Interviewer: The target is a bacterial DUF1579 domain-containing protein, with this sequence: MVALFAALILAKAETPLDRLPGKWTSLETLTKGDGSKATLRLKGENRWIYPGELLEISESYRIDGEKEDGNNHILIRLHPDGKMTMWWHVPKAAKPLTFEGTSDEKGLVFTQDNGRLRISYMWDGKDDYDAKLEVKAPDKAEWQSRTVARYTRQK

The starting design is a 90-residue minibinder: MDLDDLRKIYNAVLENPMKFSFRFLARLLALYDEAEDLYDRLQKAKDDDDDDDDDDDDDDDDEERKKRLKKKLRKVEKEFLKEKEKEEKK

Here is the predicted structure of the unmutated complex.
Amino acid sequence: MVALFAALILAKAETPLDRLPGKWTSLETLTKGDGSKATLRLKGENRWIYPGELLEISESYRIDGEKEDGNNHILIRLHPDGKMTMWWHVPKAAKPLTFEGTSDEKGLVFTQDNGRLRISYMWDGKDDYDAKLEVKAPDKAEWQSRTVARYTRQK
Amino acid sequence: MDLDDLRKIYNAVLENPMKFSFRFLARLLALYDEAEDLYDRLQKAKDDDDDDDDDDDDDDDDEERKKRLKKKLRKVEKEFLKEKEKEEKK
């Protein structure tokens, strides 16, 4: 009885978010407004809060030459229809940035409701992915890439 | 400062986002979205003044609600301008 029940649960446990849990590191080269370069060093721990339903991305980072560390705190809810909602909590703002997300075999795409930010996760096997942030100006139809960062699984 | 002033800054940032730090973009966009929401809620509070006669169970003072919204909006505008000044020092 218990073994059959556990097997049934495992067979239905795969989700579009299954690549994200774990410990991750990333190095990103940023181009500043004056054209100079800086390195962003990031550590993240992503985990299910409610398995198959609510995932937390918790990241800390440091940009070379800056005094203060940065943090990202993101929640992703997977809905029964396979769509997703993301909340990106940003310091000093009372409301998170809110995104609607979809997935395919290559990754995840989250688009802000007002259409100004887009975040993509592009899988490269099980132990690597690229994360991309894109911005759309109000009077333009094209998305512009702001950052692309390579994440590598630790352990 | 009003919403149009914030919108000019917001639009200028979005026209060339590669000139600004990633942290600044996220903070500024979140603060602007909050300011826009608060401004819209203030306009609705003004429009509802004529309809308050039908809501006898509401203990909230319309003037106190407007005062709370204005205080929140001033805080958001202050944080928006602080982020802009911080980015300009780079």

Where does it sit?

Designer: Mainly through its second helix, it lies across target strands bearing aromatic and aliphatic side chains, bordered by loops rich in charged residues. The complexes are all computed, so both the structures and the binding outcomes are predictions rather than measurements.

Interviewer: Binder Phe22 rests against target Tyr61, Trp88 and Leu133. How does binding shift, if at all, with p.Phe22Tyr?

Designer: It isn't predicted to shift. Tyrosine keeps target Trp88 and Leu133 but leaves Tyr61, so the added hydroxyl seems merely tolerated. The starting design remains the incumbent, our best so far.

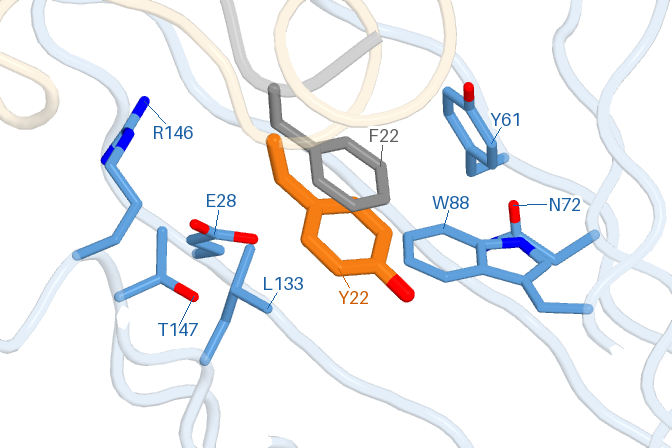
Binder p.Phe22Tyr, with the old side chain gray, the new one orange, and target residues including Tyr61, Trp88 and Leu133 blue. The close-ups each come from a single predicted structure, whose polar contacts are dashed; the text goes by what most predictions agree on, which may be fewer bonds.

Interviewer: Binder Asp33 hydrogen-bonds to target Gln112 and Asn114, and binder Lys90 forms a salt bridge with target Glu66. What is the impact of p.Asp33Tyr with p.Lys90Arg?

Designer: Negligible, the prediction suggests. Tyrosine keeps the bond to target Gln112 and trades Asn114 for packing against Leu97, while arginine preserves the bridge. Gains and losses may cancel, and neither mutation is kept.

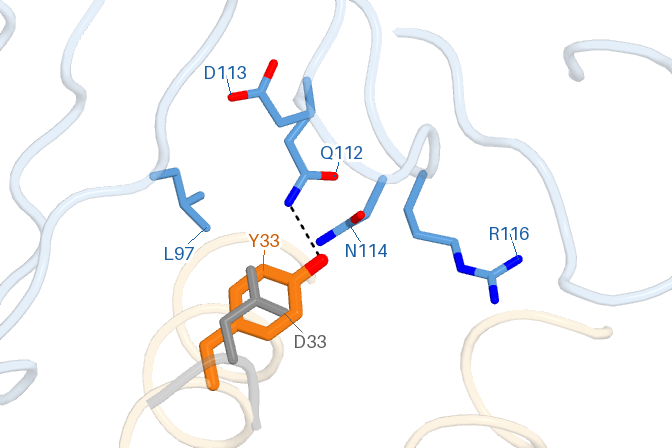
Binder p.Asp33Tyr beside target Leu97, Gln112 and Asn114.

Interviewer: Binder Glu34 touches target Ala94 and hydrogen-bonds to its backbone. Is binding worse or better with p.Glu34Phe?

Designer: Predicted to be worse, and the mutant cannot be placed reliably. Phenylalanine cannot accept that hydrogen bond, which may be why.

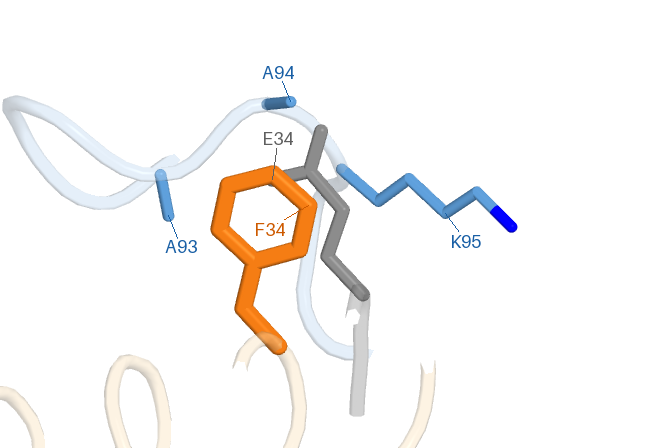
Binder p.Glu34Phe beside target Ala93, Ala94 and Lys95.

Interviewer: Binder Met18, in a loop, leans on target Arg146. If I introduce p.Met18Trp together with p.Glu34Lys, does binding go down?

Designer: Yes, predicted binding drops, again without a trustworthy pose. Lysine would forfeit the backbone bond and put positive charge near target Lys95, but the bulky tryptophan could also be responsible.

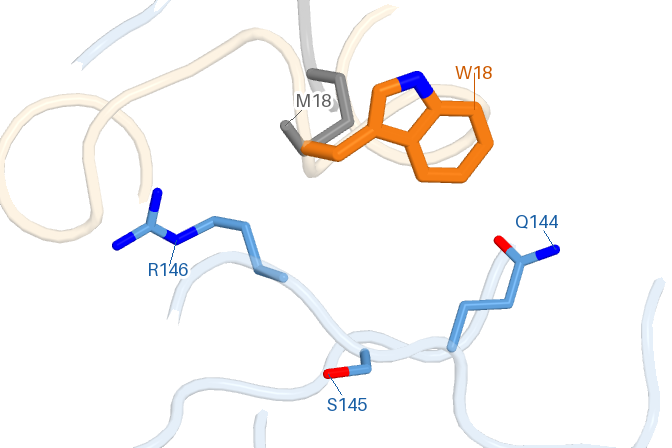
Binder p.Met18Trp beside target Gln144, Ser145 and Arg146.

Interviewer: How does binding shift with p.Met18His and p.Asp33Glu, the first facing target Arg146, the second Gln112 and Asn114?

Designer: Upward, in the prediction, and this mutant becomes the incumbent. Histidine only grazes target Thr31 and Arg146. Glutamate keeps both hydrogen bonds and adds a salt bridge to target Arg116, which loses its bond to binder Tyr10. The longer acid's reach may help, though neither mutation is tested alone.

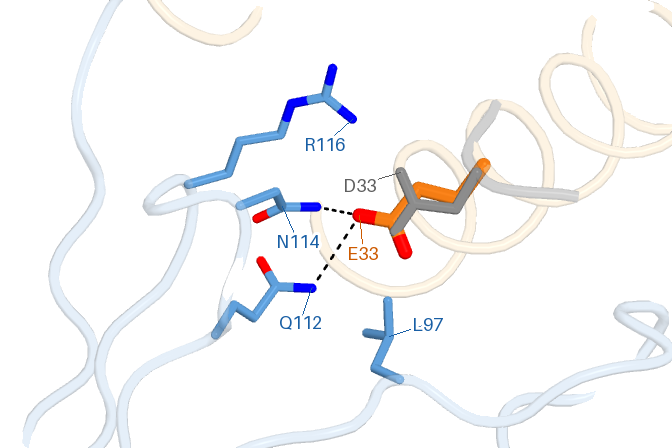
Binder p.Asp33Glu beside target Gln112, Asn114 and Arg116.

Interviewer: Binder Asp60, in the third helix, has no lasting contact with the target. How would you describe the impact of p.Asp60Glu?

Designer: Negative, as computed, so aspartate stays. The mutant's placement is uncertain, and the contacts offer no explanation.

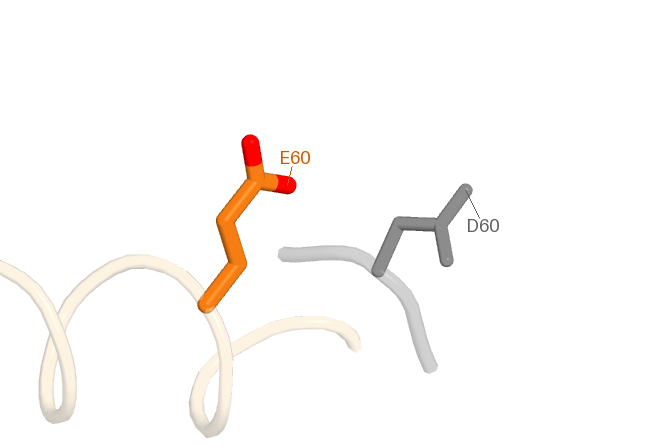
Binder p.Asp60Glu laid onto the earlier design's pose, with no target residue near enough to draw.

Interviewer: In the second helix, binder Ala26 touches target Trp88. Is binding worse or better with p.Ala26Ile?

Designer: Far better, by prediction, making this the incumbent. Isoleucine reaches target Val90 as well as Trp88, probably filling hydrophobic space that alanine leaves empty. Elsewhere, binder His18 gains hydrogen bonds to the backbone of target Gly33 and Ser145, while binder Leu29 loses some packing.

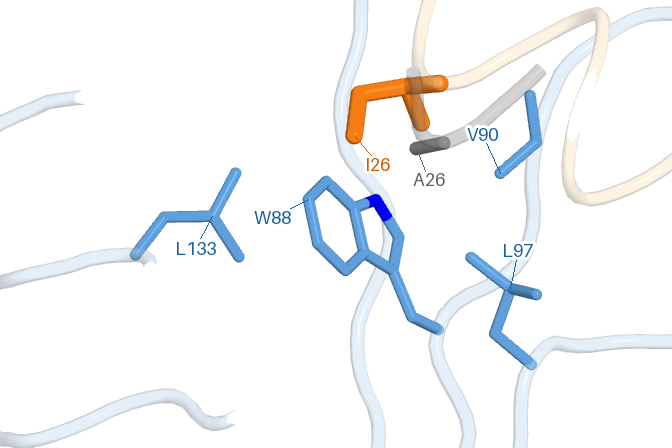
Binder p.Ala26Ile among target Trp88, Val90, Leu97 and Leu133.

Interviewer: Binder Phe22 now lies against target Tyr61, Trp88, Leu133 and Thr147. If I introduce p.Phe22His, does binding go down?

Designer: Yes, it is expected to drop. Histidine only brushes its neighbours, and binder His18 loses its backbone bond to target Gly33. A smaller, more polar ring probably suits this largely hydrophobic patch poorly.

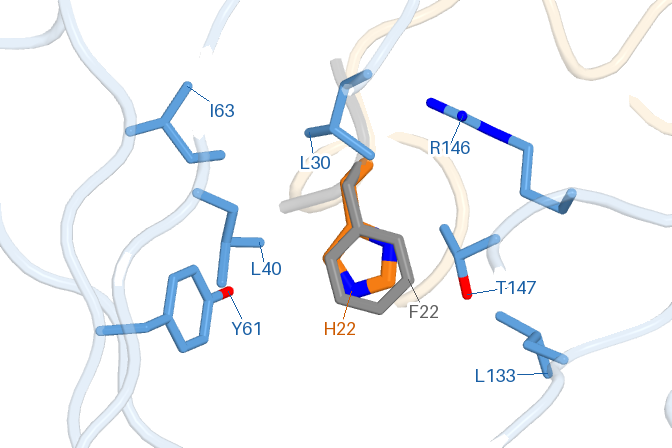
Binder p.Phe22His among target Tyr61, Leu133, Arg146 and Thr147.

Interviewer: Binder Arg23 forms salt bridges with target Glu66 and Glu68, and binder Leu25 touches target Arg146. How does binding shift with p.Arg23Asn plus p.Leu25Phe?

Designer: Modelled binding shifts upward, and both join the incumbent. Asparagine gives up the bridges but touches and hydrogen-bonds to target Tyr61. Phenylalanine spans target Leu117, Val135 and Arg146, and binder Ile26 now reaches target Leu97. Broader packing plausibly helps, but the credit cannot be divided.

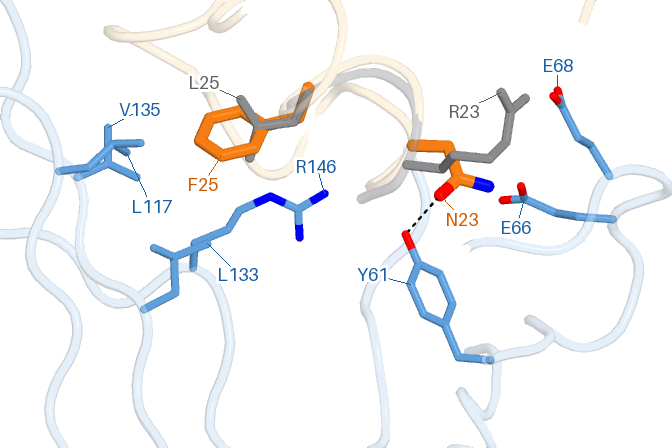
Binder p.Arg23Asn and p.Leu25Phe with target Tyr61, Glu66, Glu68, Leu117, Val135 and Arg146.

Interviewer: So binder Ile26 contacts target Trp88, Val90 and Leu97. What is the impact of p.Ile26Phe?

Designer: Negative, according to the prediction. The ring exchanges target Leu97 for Leu133, binder Phe22 loses that same Leu133, and binder Phe22 and Phe25 both lose target Arg146. It seems to crowd its neighbours, so isoleucine stays.

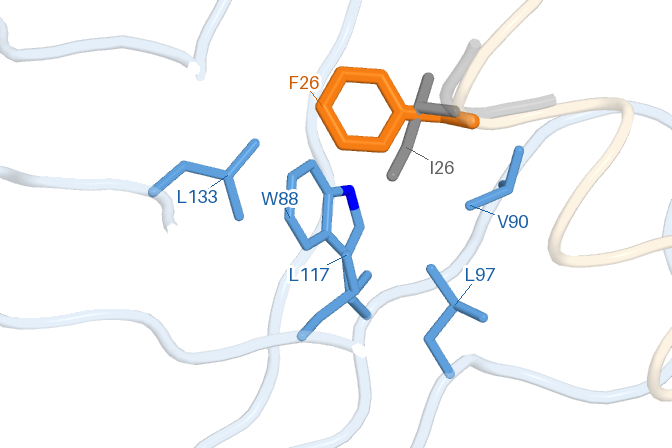
Binder p.Ile26Phe among target Trp88, Val90, Leu97 and Leu133.

Interviewer: Binder Glu15, in the first helix, skims target Ala137, Pro138 and Gln144. Is binding worse or better with p.Glu15Asp?

Designer: Neither; predicted binding is about the same. Aspartate skims those residues and target Lys140, probably too lightly to matter.

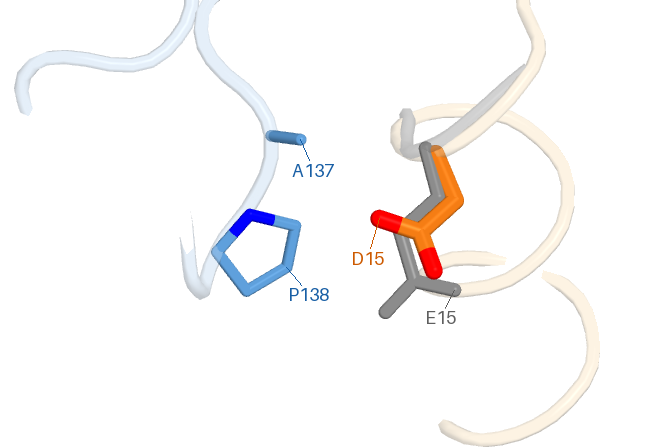
Binder p.Glu15Asp near target Ala137 and Pro138.

Interviewer: Binder Asp37 rests against target Lys95. If I combine p.Asp37His with p.Glu15Thr, does binding go down?

Designer: No, it is predicted to hold steady. Histidine still meets target Lys95, and threonine remains peripheral. Neither negative charge appears essential, and the incumbent stands.

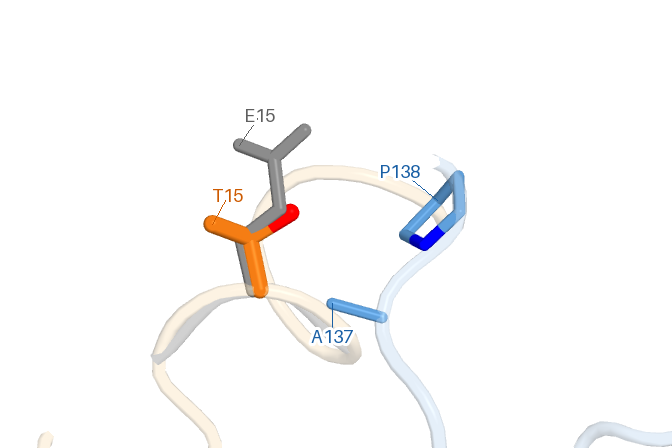
Binder p.Glu15Thr near target Ala137 and Pro138.

Interviewer: Binder Arg27 pairs with target Glu68 and lies against Val90, while binder Asp61 has no steady target partner. How does binding shift with p.Arg27Ser and p.Asp61Thr?

Designer: Sharply downward, in the prediction. Serine loses the salt bridge and scarcely reaches target Val90, and binder Phe22, Ile26 and Glu34 each lose some packing. Threonine makes no steady contact either. Losing arginine's charge and length is the likelier cause, though the pair doesn't isolate it.

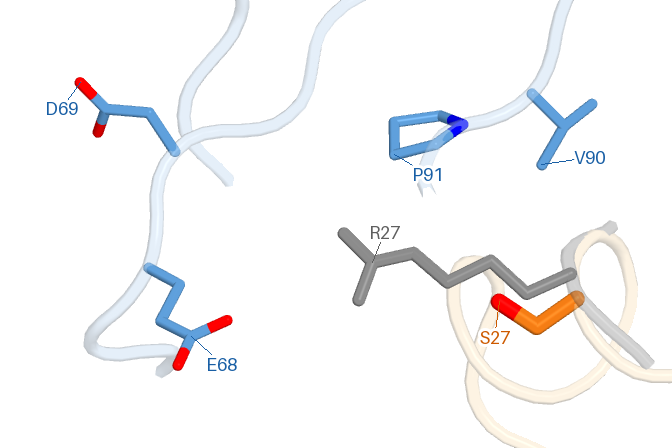
Binder p.Arg27Ser beside target Glu68 and Val90.

Interviewer: The binder's terminal Lys90 still pairs with target Glu66. How would you describe the impact of p.Lys90Arg alone?

Designer: Negligible, as modelled, so lysine stays. Arginine keeps the salt bridge while sitting near the like charge of target Lys32. Either positive side chain seems to serve.

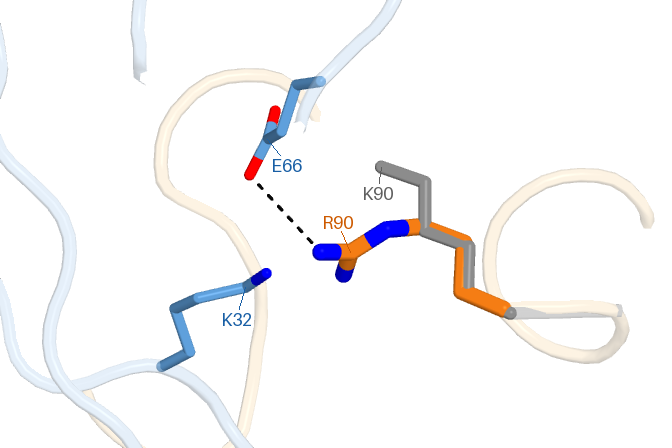
Binder p.Lys90Arg beside target Lys32 and Glu66.

Interviewer: In the incumbent, Phe22 contacts target Tyr61, Leu133, Arg146 and Thr147. Is binding worse or better with p.Phe22Leu plus p.Lys90Arg?

Designer: Neither, by prediction, and the pair isn't kept. Leucine retains only target Arg146 and Thr147, while arginine maintains the bridge to target Glu66. A smaller hydrophobic side chain apparently suffices.

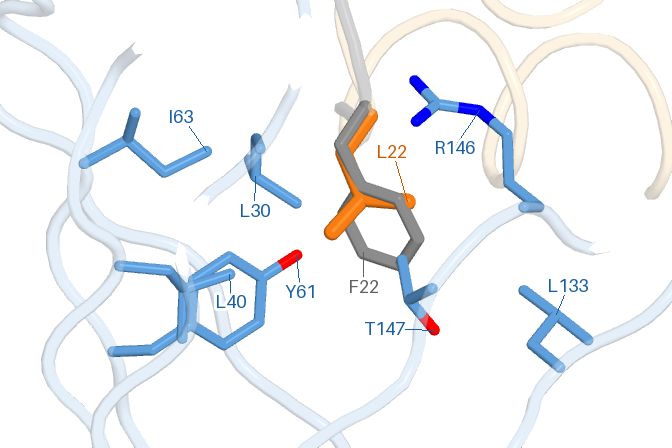
Binder p.Phe22Leu among target Tyr61, Leu133, Arg146 and Thr147.

Interviewer: And if I introduce p.Phe22Leu alone into that same patch, does binding go down?

Designer: No, computed binding holds steady, and the incumbent stands. Leucine makes the same contacts as in the paired mutant, so arginine was probably masking no penalty. Given the histidine result, hydrophobic character seems to matter more here than having a ring.

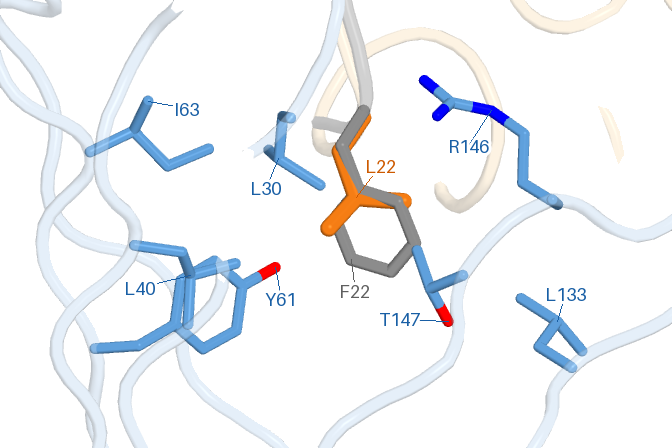
Binder p.Phe22Leu with target Leu30, Leu40, Tyr61, Leu133, Arg146 and Thr147.

Interviewer: Which design comes out best overall?

Designer: The one carrying p.Met18His, p.Arg23Asn, p.Leu25Phe, p.Ala26Ile and p.Asp33Glu. It is predicted to bind far better than the start, with a confidently modelled interface: MDLDDLRKIYNAVLENPHKFSFNFFIRLLALYEEAEDLYDRLQKAKDDDDDDDDDDDDDDDDEERKKRLKKKLRKVEKEFLKEKEKEEKK

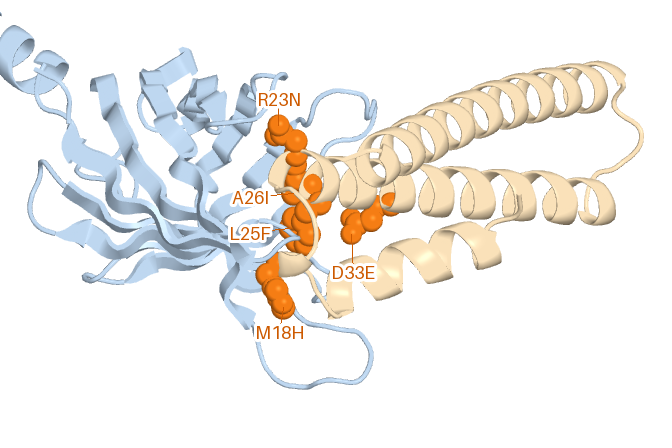
The whole final complex, with the target pale blue, the binder pale orange, and side chains that differ from the start as orange spheres.

Interviewer: What does this target want from a binder?

Designer: The predictions favor a hydrophobic face on the second helix, sized to fit the target's strands. The clearest preference is isoleucine at binder position 26, against target Trp88, Val90 and Leu97, where alanine seems too small and phenylalanine too large. Binder position 22 accepts phenylalanine or leucine, and tyrosine in the starting design. Binder Phe25, over target Leu117 and Val135, is favored jointly with binder Asn23, which bonds to target Tyr61.

Around that core, they favor matched polar groups: binder Arg27 by target Glu68, binder Glu34 at the backbone of target Ala94, and binder Glu33, introduced alongside His18, by target Gln112 and Asn114. The backbone of binder Pro17 and Phe20 holds target Arg146 in both the starting and final designs, while the substitutions tried at binder positions 15, 37 and 90 make little difference.

They disfavor histidine at binder position 22, a bulky ring at 26 and phenylalanine at 34. On the weaker evidence of paired mutations, they also argue against reversing the charge at 34 or shortening Arg27 to serine.